# Shaping a minibinder for a TonB C-terminal domain protein

The target is a TonB C-terminal domain-containing protein from unclassified Gemmatimonadota.

Target sequence: MRTVAAAALFAVTGCLFGRHRAAREGLPPPPCVGDTAVYTAADSSVSPPRPKLPIAPPQEFAASRMTVEGIVEPDGAVRQSRVVVSGGAAADSQLVAALRQTSFRPAVRHGCAVRFALPVTVSVF

Starting binder sequence: MVEEFLKDYNFLKEFIEDGINAKRYLSKDGKNIAVLYELPGAVIILAYKIKDGKEYLTGIEIFIQ

Co-folded model of the target and the binder:
Amino acid sequence: MRTVAAAALFAVTGCLFGRHRAAREGLPPPPCVGDTAVYTAADSSVSPPRPKLPIAPPQEFAASRMTVEGIVEPDGAVRQSRVVVSGGAAADSQLVAALRQTSFRPAVRHGCAVRFALPVTVSVF
Amino acid sequence: MVEEFLKDYNFLKEFIEDGINAKRYLSKDGKNIAVLYELPGAVIILAYKIKDGKEYLTGIEIFIQ
């Protein structure tokens, strides 16, 4: 009984935490099959998305502040967005286009990627 | 301006994330985090709320100079 149980415990435990986490972080999370809900920061079960910077700022404004809500998809793309506070037609189109060209690490819920509504606000000084 | 956005924040640290220099701030009331990236012609801030010891991205703020 030469601490074989301890050795077996180390073999199981030591590989489980490090190996599984490292393998997961080396691959993109799979989409959550069948989950079409759009999550937000109010959902505590969701790790939020993160942009792969930069985001191209709009160049033309009719207002000093604007907000567009982009839907970050499970593959990290933004294909749907909604103008919440208009910065003028040109600025709105430019920010929507910039979000469509921005890649994100997707939001994750229980180990798989979900859709996430993310407000993006631009201010001009 | 960025200074007005950060007036209720304290600087915590500067660090490298994904190869990009970033500055981290904590709101004076302890409820919010801002991570700031300075880029040509713009400053991008990732705004988080803190709940139960976790950070939740609530939005992105872009400040054009």

Nothing here is measured in a laboratory; structures and binding effects alike are computed predictions.

## Along the binder's fifth strand

Binder Y56 rests against target S44 and hydrogen-bonds to its backbone. Would Y56->N make the binder better?

Prediction: Probably, yes, and this design becomes the reference, on which further swaps are made and judged. N56 sits against target A41, binder K54 takes over the bond to S44, and binder L57 reaches target P49. Removing the bulky ring may let its neighbours settle closer.

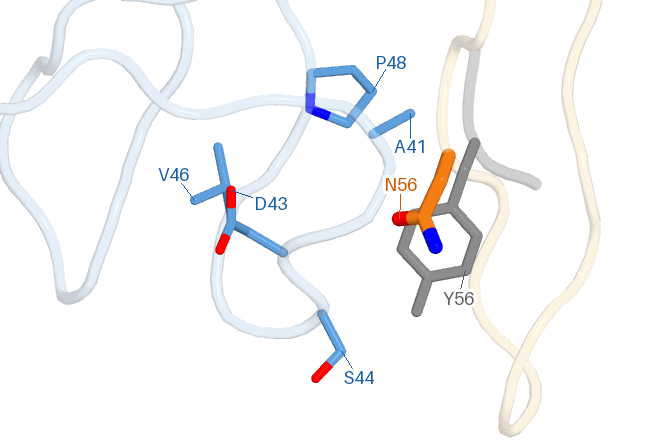
Y56->N near target A41, D43 and S44, with the old side chain gray, the new one orange and target residues blue. Only one of the repeated predictions is pictured each time, with dashes for its possible hydrogen bonds; only those that persist from model to model count as bonds in the text.

Binder I62 touches target I55, V120 and V122, while its backbone pairs with T121 and S123. Does the I62->M design gain or lose affinity?

Prediction: It gains affinity and becomes the reference. M62 keeps those contacts and adds target P57. The longer, more flexible side chain probably reaches further across this hydrophobic patch without disturbing the strand pairing.

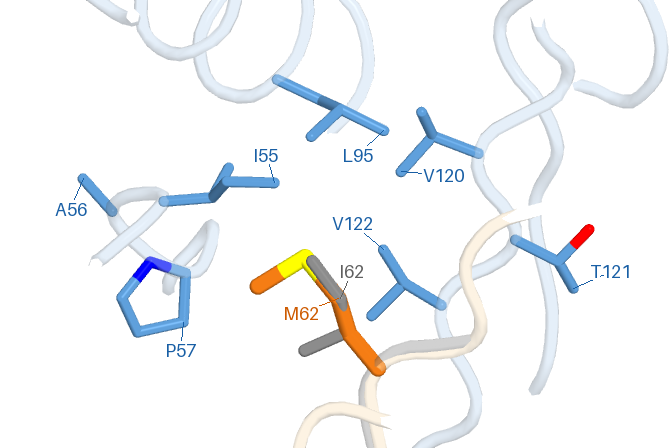
I62->M among target I55, P57, V120 and V122.

## Against the target's proline-rich loop

Binder L39, on the third strand, lies against target L53 and P54. Could you advise whether L39->A weakens or strengthens the binder's grip?

Prediction: It weakens it greatly, so L39 stays. Alanine makes no lasting contact, and binder Y37 and I44 also lose target L53, although binder I20 picks up P54. Leucine's reach seems to hold a small hydrophobic cluster together.

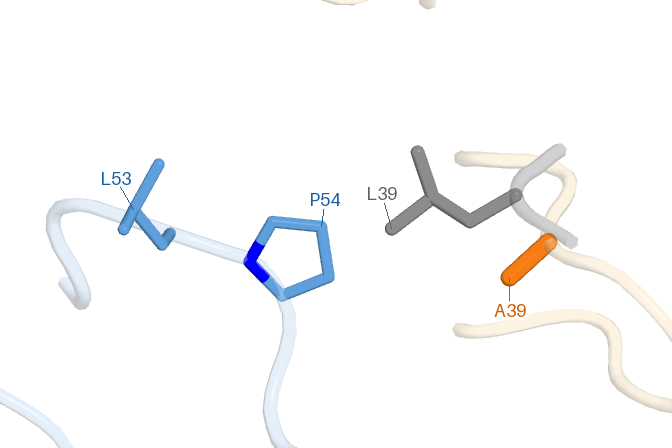
L39->A beside target L53 and P54.

Binder I60, on the fifth strand, nestles among target P51, I55, L118 and V120, with backbone hydrogen bonds to P119 and T121. Does I60->W raise, lower or preserve binding?

Prediction: It lowers binding sharply, and the swap is dropped. W60 reaches target F104 but loses the bond to P119. Contacts shift elsewhere too, and the salt bridge from binder D18 to target R50 disappears. The large ring probably fits only by displacing the binder.

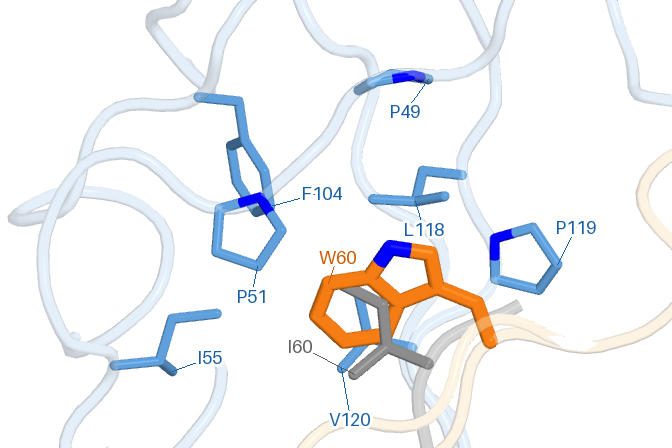
I60->W among target P51, I55, F104, L118 and V120.

## Around target P48

Binder E55, early in the fifth strand, only grazes target P48. What does E55->N do to the strength of the complex?

Prediction: It weakens it considerably, so E55 stays. N55 is just as marginal to the interface, and binder M62 loses target V120. The local contacts do not explain so large a drop.

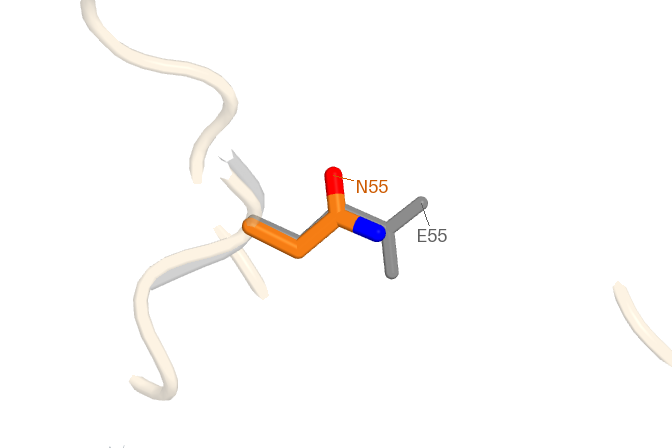
E55->N, with no target residue near enough to be drawn.

Binder L57 lies against target P48, P49 and L118. Would L57->I improve the binder?

Prediction: Probably not; it looks far worse, and the reference holds. I57 trades target P49 for F116, while binder K54, T58 and M62 lose target S44, A41 and V120, respectively. Isoleucine is similarly hydrophobic but branches nearer the backbone, which suggests that shape matters here.

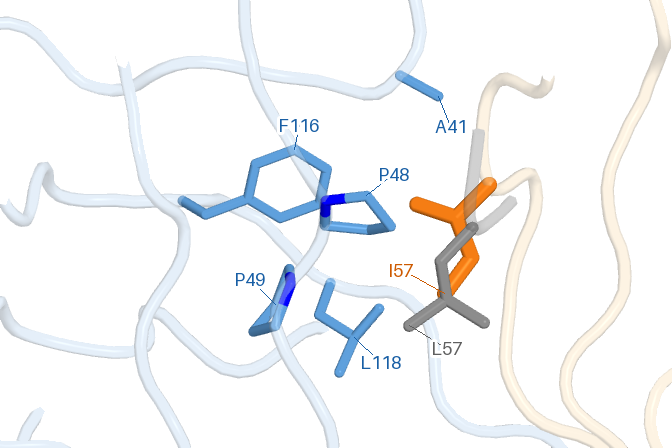
L57->I near target P48, P49, F116 and L118.

The swap E55->D shortens the binder side chain that skims target P48 while keeping its charge. Is affinity gained or lost?

Prediction: It is lost, and the design is set aside. D55 still hardly meets P48, while binder K54, L57 and M62 lose target S44, P49 and V120, respectively. Aspartate costs less than asparagine, hinting that both charge and length matter, though no direct contact shows why.

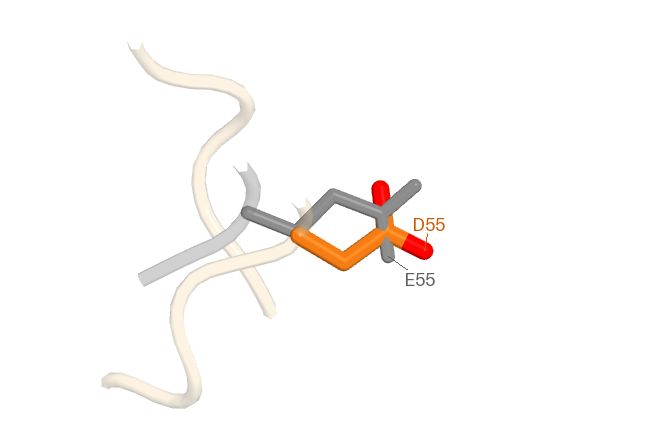
E55->D, with no target residue within drawing distance.

## Near target P51 and L118

Binder I60 occupies the pocket lined by target P51, I55, L118 and V120. Does I60->H loosen or tighten the grip?

Prediction: It loosens it severely, and I60 is retained. The model cannot place this design reliably, so there are no new contacts to interpret. A polar ring is probably a poor match for a lining that offers few hydrogen-bond partners.

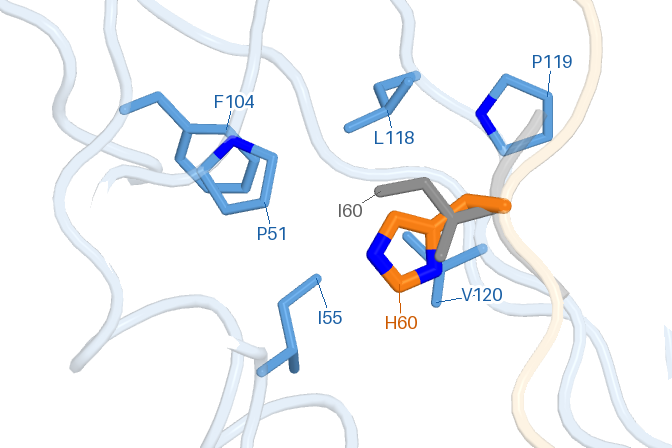
I60->H among target P51, I55, F104, L118 and V120.

Binder L57 bridges target P48, P49 and L118. Is binding raised, lowered or preserved by L57->K?

Prediction: It is lowered a great deal, leaving the reference as it is. No trustworthy bound arrangement emerges. Lysine would bring a charge onto a nonpolar patch, likely shedding water at a cost that nothing repays.

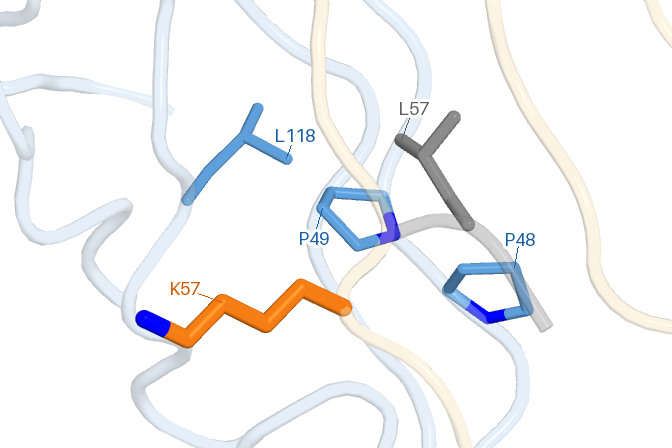
L57->K laid onto the reference pose, beside target P48, P49 and L118.

Binder L46, on the fourth strand, leans on target P51. How does L46->E affect the strength of the complex?

Prediction: It weakens it drastically, so L46 stays. The binder's position becomes uncertain. A carboxylate is probably hard to bury against proline's nonpolar ring, even with the positive target R50 next in the chain.

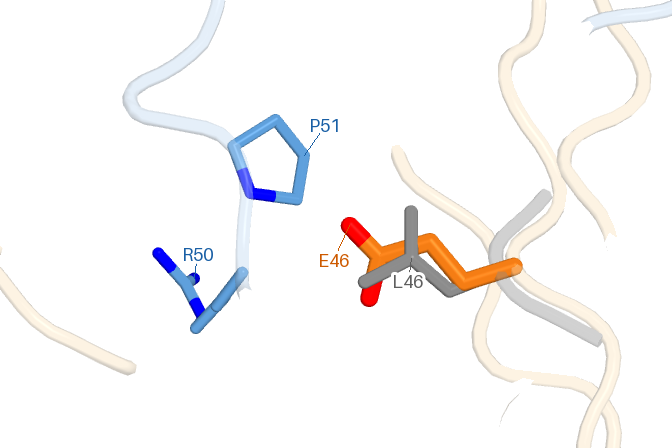
L46->E laid onto the reference pose, beside target R50 and P51.

## The paired strands and the binder's tip

Binder I64 touches target P57, P58, F61 and V122, and its backbone hydrogen-bonds to S123 and F125. Would I64->P make a better binder?

Prediction: Probably, yes, and it becomes the reference. P64 keeps target P57, F61 and V122 and adds V124. It gives up P58 and the backbone bonds, and binder F63 and Q65 lose target F125. Proline lacks a backbone NH and usually disrupts strands, but so near the chain's end, its compact, rigid ring may fit well enough to outweigh that.

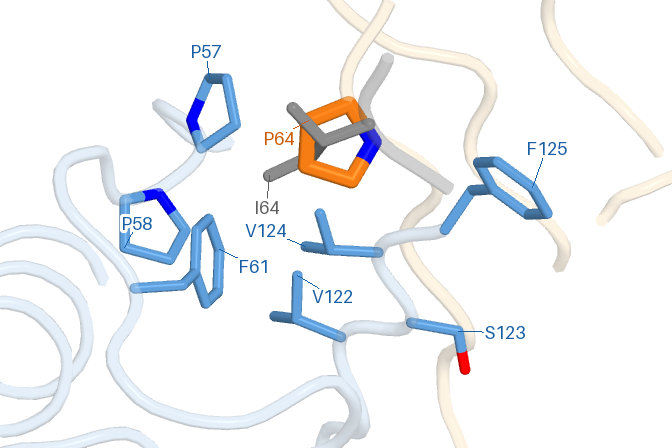
I64->P among target P57, F61, V122 and V124.

Binder I60 sits mid-strand against target P51, I55, L118 and V120. Does the I60->E design gain or lose affinity?

Prediction: It loses heavily and is discarded, with no dependable placement on the target. Burying a charge in this oily pocket is the likely problem. Together with tryptophan and histidine, this suggests a site that needs both moderate size and nonpolar character.

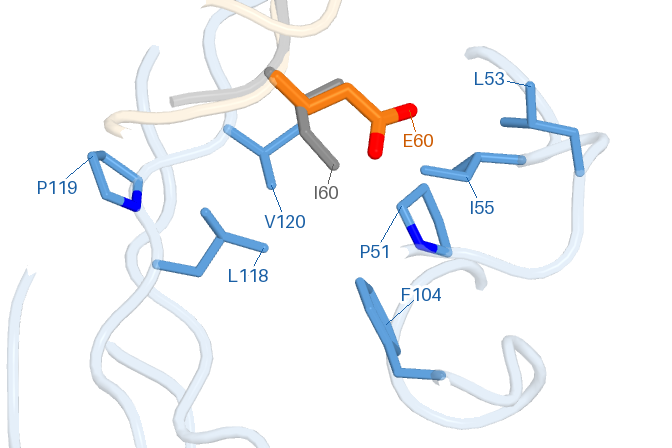
I60->E laid onto the reference pose, among target P51, I55, L118 and V120.

Binder T58 touches target A41. Can you say whether T58->I weakens or strengthens the grip?

Prediction: Neither; the grip is essentially unchanged, and T58 stays. I58 meets the same alanine and nothing more, so the added hydrophobicity seems to find little extra surface to cover.

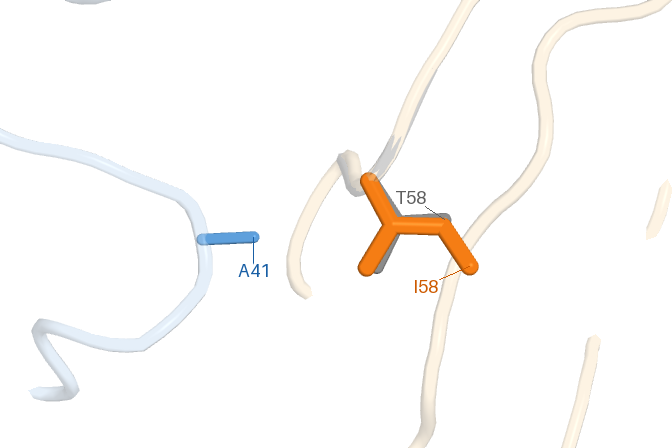
T58->I beside target A41.

Binder P64 tucks against target P57, F61, V122 and V124. Does P64->Y raise, lower or preserve binding?

Prediction: It lowers binding markedly, so proline remains. Y64 holds only target P57, and binder L39, A42 and K54 lose target L53, P57 and S44, respectively. The aromatic ring appears too large for a spot that accommodates proline or isoleucine.

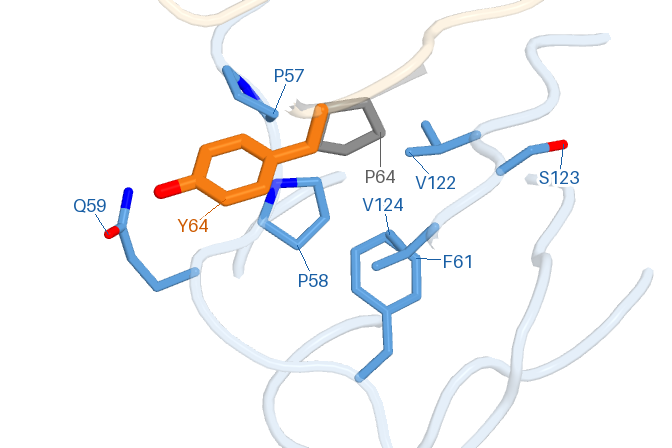
P64->Y near target P57, F61, V122 and V124.

Binder F63 lies over target S123. What does F63->W do to the strength of the complex?

Prediction: Nothing notable, and F63 is kept. W63 also touches only S123. Side chains alternate faces along a strand, so this one probably points away from the hydrophobic patch used by binder M62 and P64.

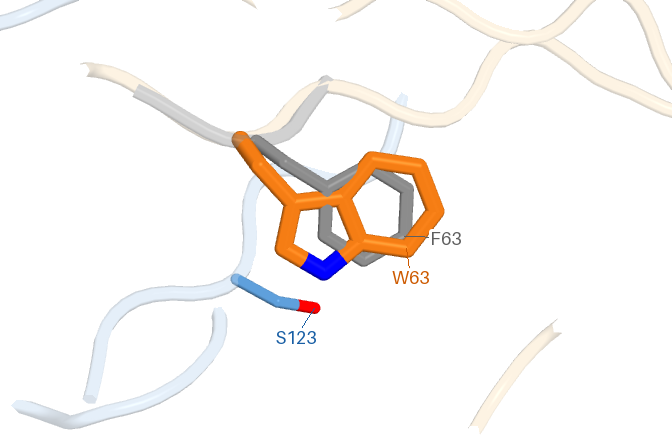
F63->W beside target S123.

## The rim at target L53 and R50

Binder I20, on the second strand, just brushes target L53. Would I20->M make the binder better?

Prediction: Probably not; it looks about the same, and the reference keeps I20. M20 makes fuller contact with L53, but that may add little when binder Y37, L39 and I44 already cover it.

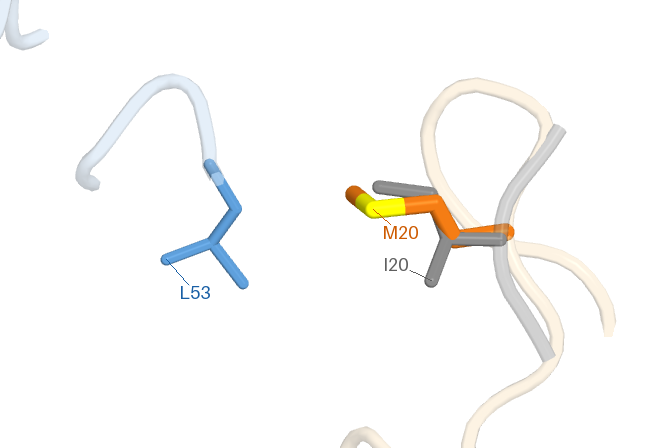
I20->M beside target L53.

Binder D18, in a loop, forms a salt bridge with target R50. Does affinity rise or fall with D18->H?

Prediction: It falls, so D18 stays. H18 has no stable target contact, and binder E17 no longer rests against R50; binder K54 and L57 also lose target S44 and P49, respectively. Histidine, being mostly neutral, presumably cannot replace aspartate's attraction to arginine.

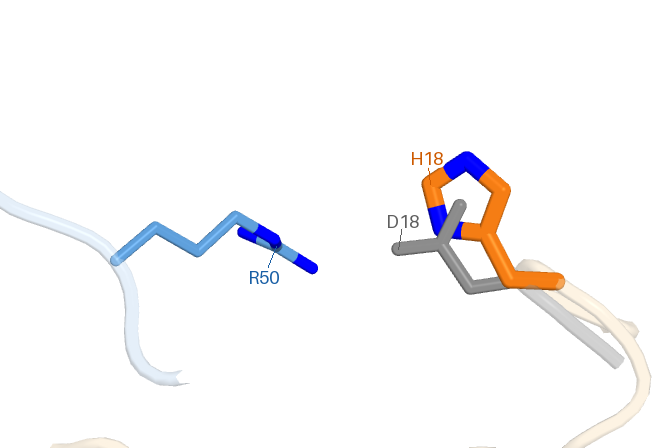
D18->H beside target R50.

## The interface as a whole

The best design carries Y56->N + I62->M + I64->P. It is predicted to be far better than the starting binder, and its interface is modelled with confidence.

Best binder sequence: MVEEFLKDYNFLKEFIEDGINAKRYLSKDGKNIAVLYELPGAVIILAYKIKDGKENLTGIEMFPQ

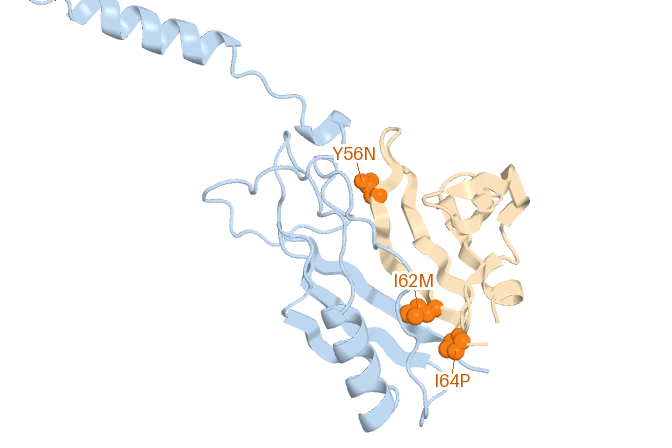
The whole final complex, with the target pale blue, the binder pale orange and the side chains that differ from the start as orange spheres.

What does this target want from a binder?

The predictions favor a strand that pairs with the target backbone at P119, T121 and S123 while setting well-fitted nonpolar side chains against the proline-rich loop. On the binder, that means leucine at 57, isoleucine at 60, the longer methionine at 62 and compact proline at 64, supported by L39 and L46. At the binder's edges, they favor acidic E17 and D18 facing target R50, asparagine over tyrosine at 56, and, for unclear reasons, glutamate at 55.

Binder positions 20, 58 and 63 tolerate the swaps tried without benefit. The predictions argue against charge at 46, 57 or 60, rings at 60, tyrosine's bulk at 64, branching near the backbone at 57, trimming L39 and removing the acid at 18.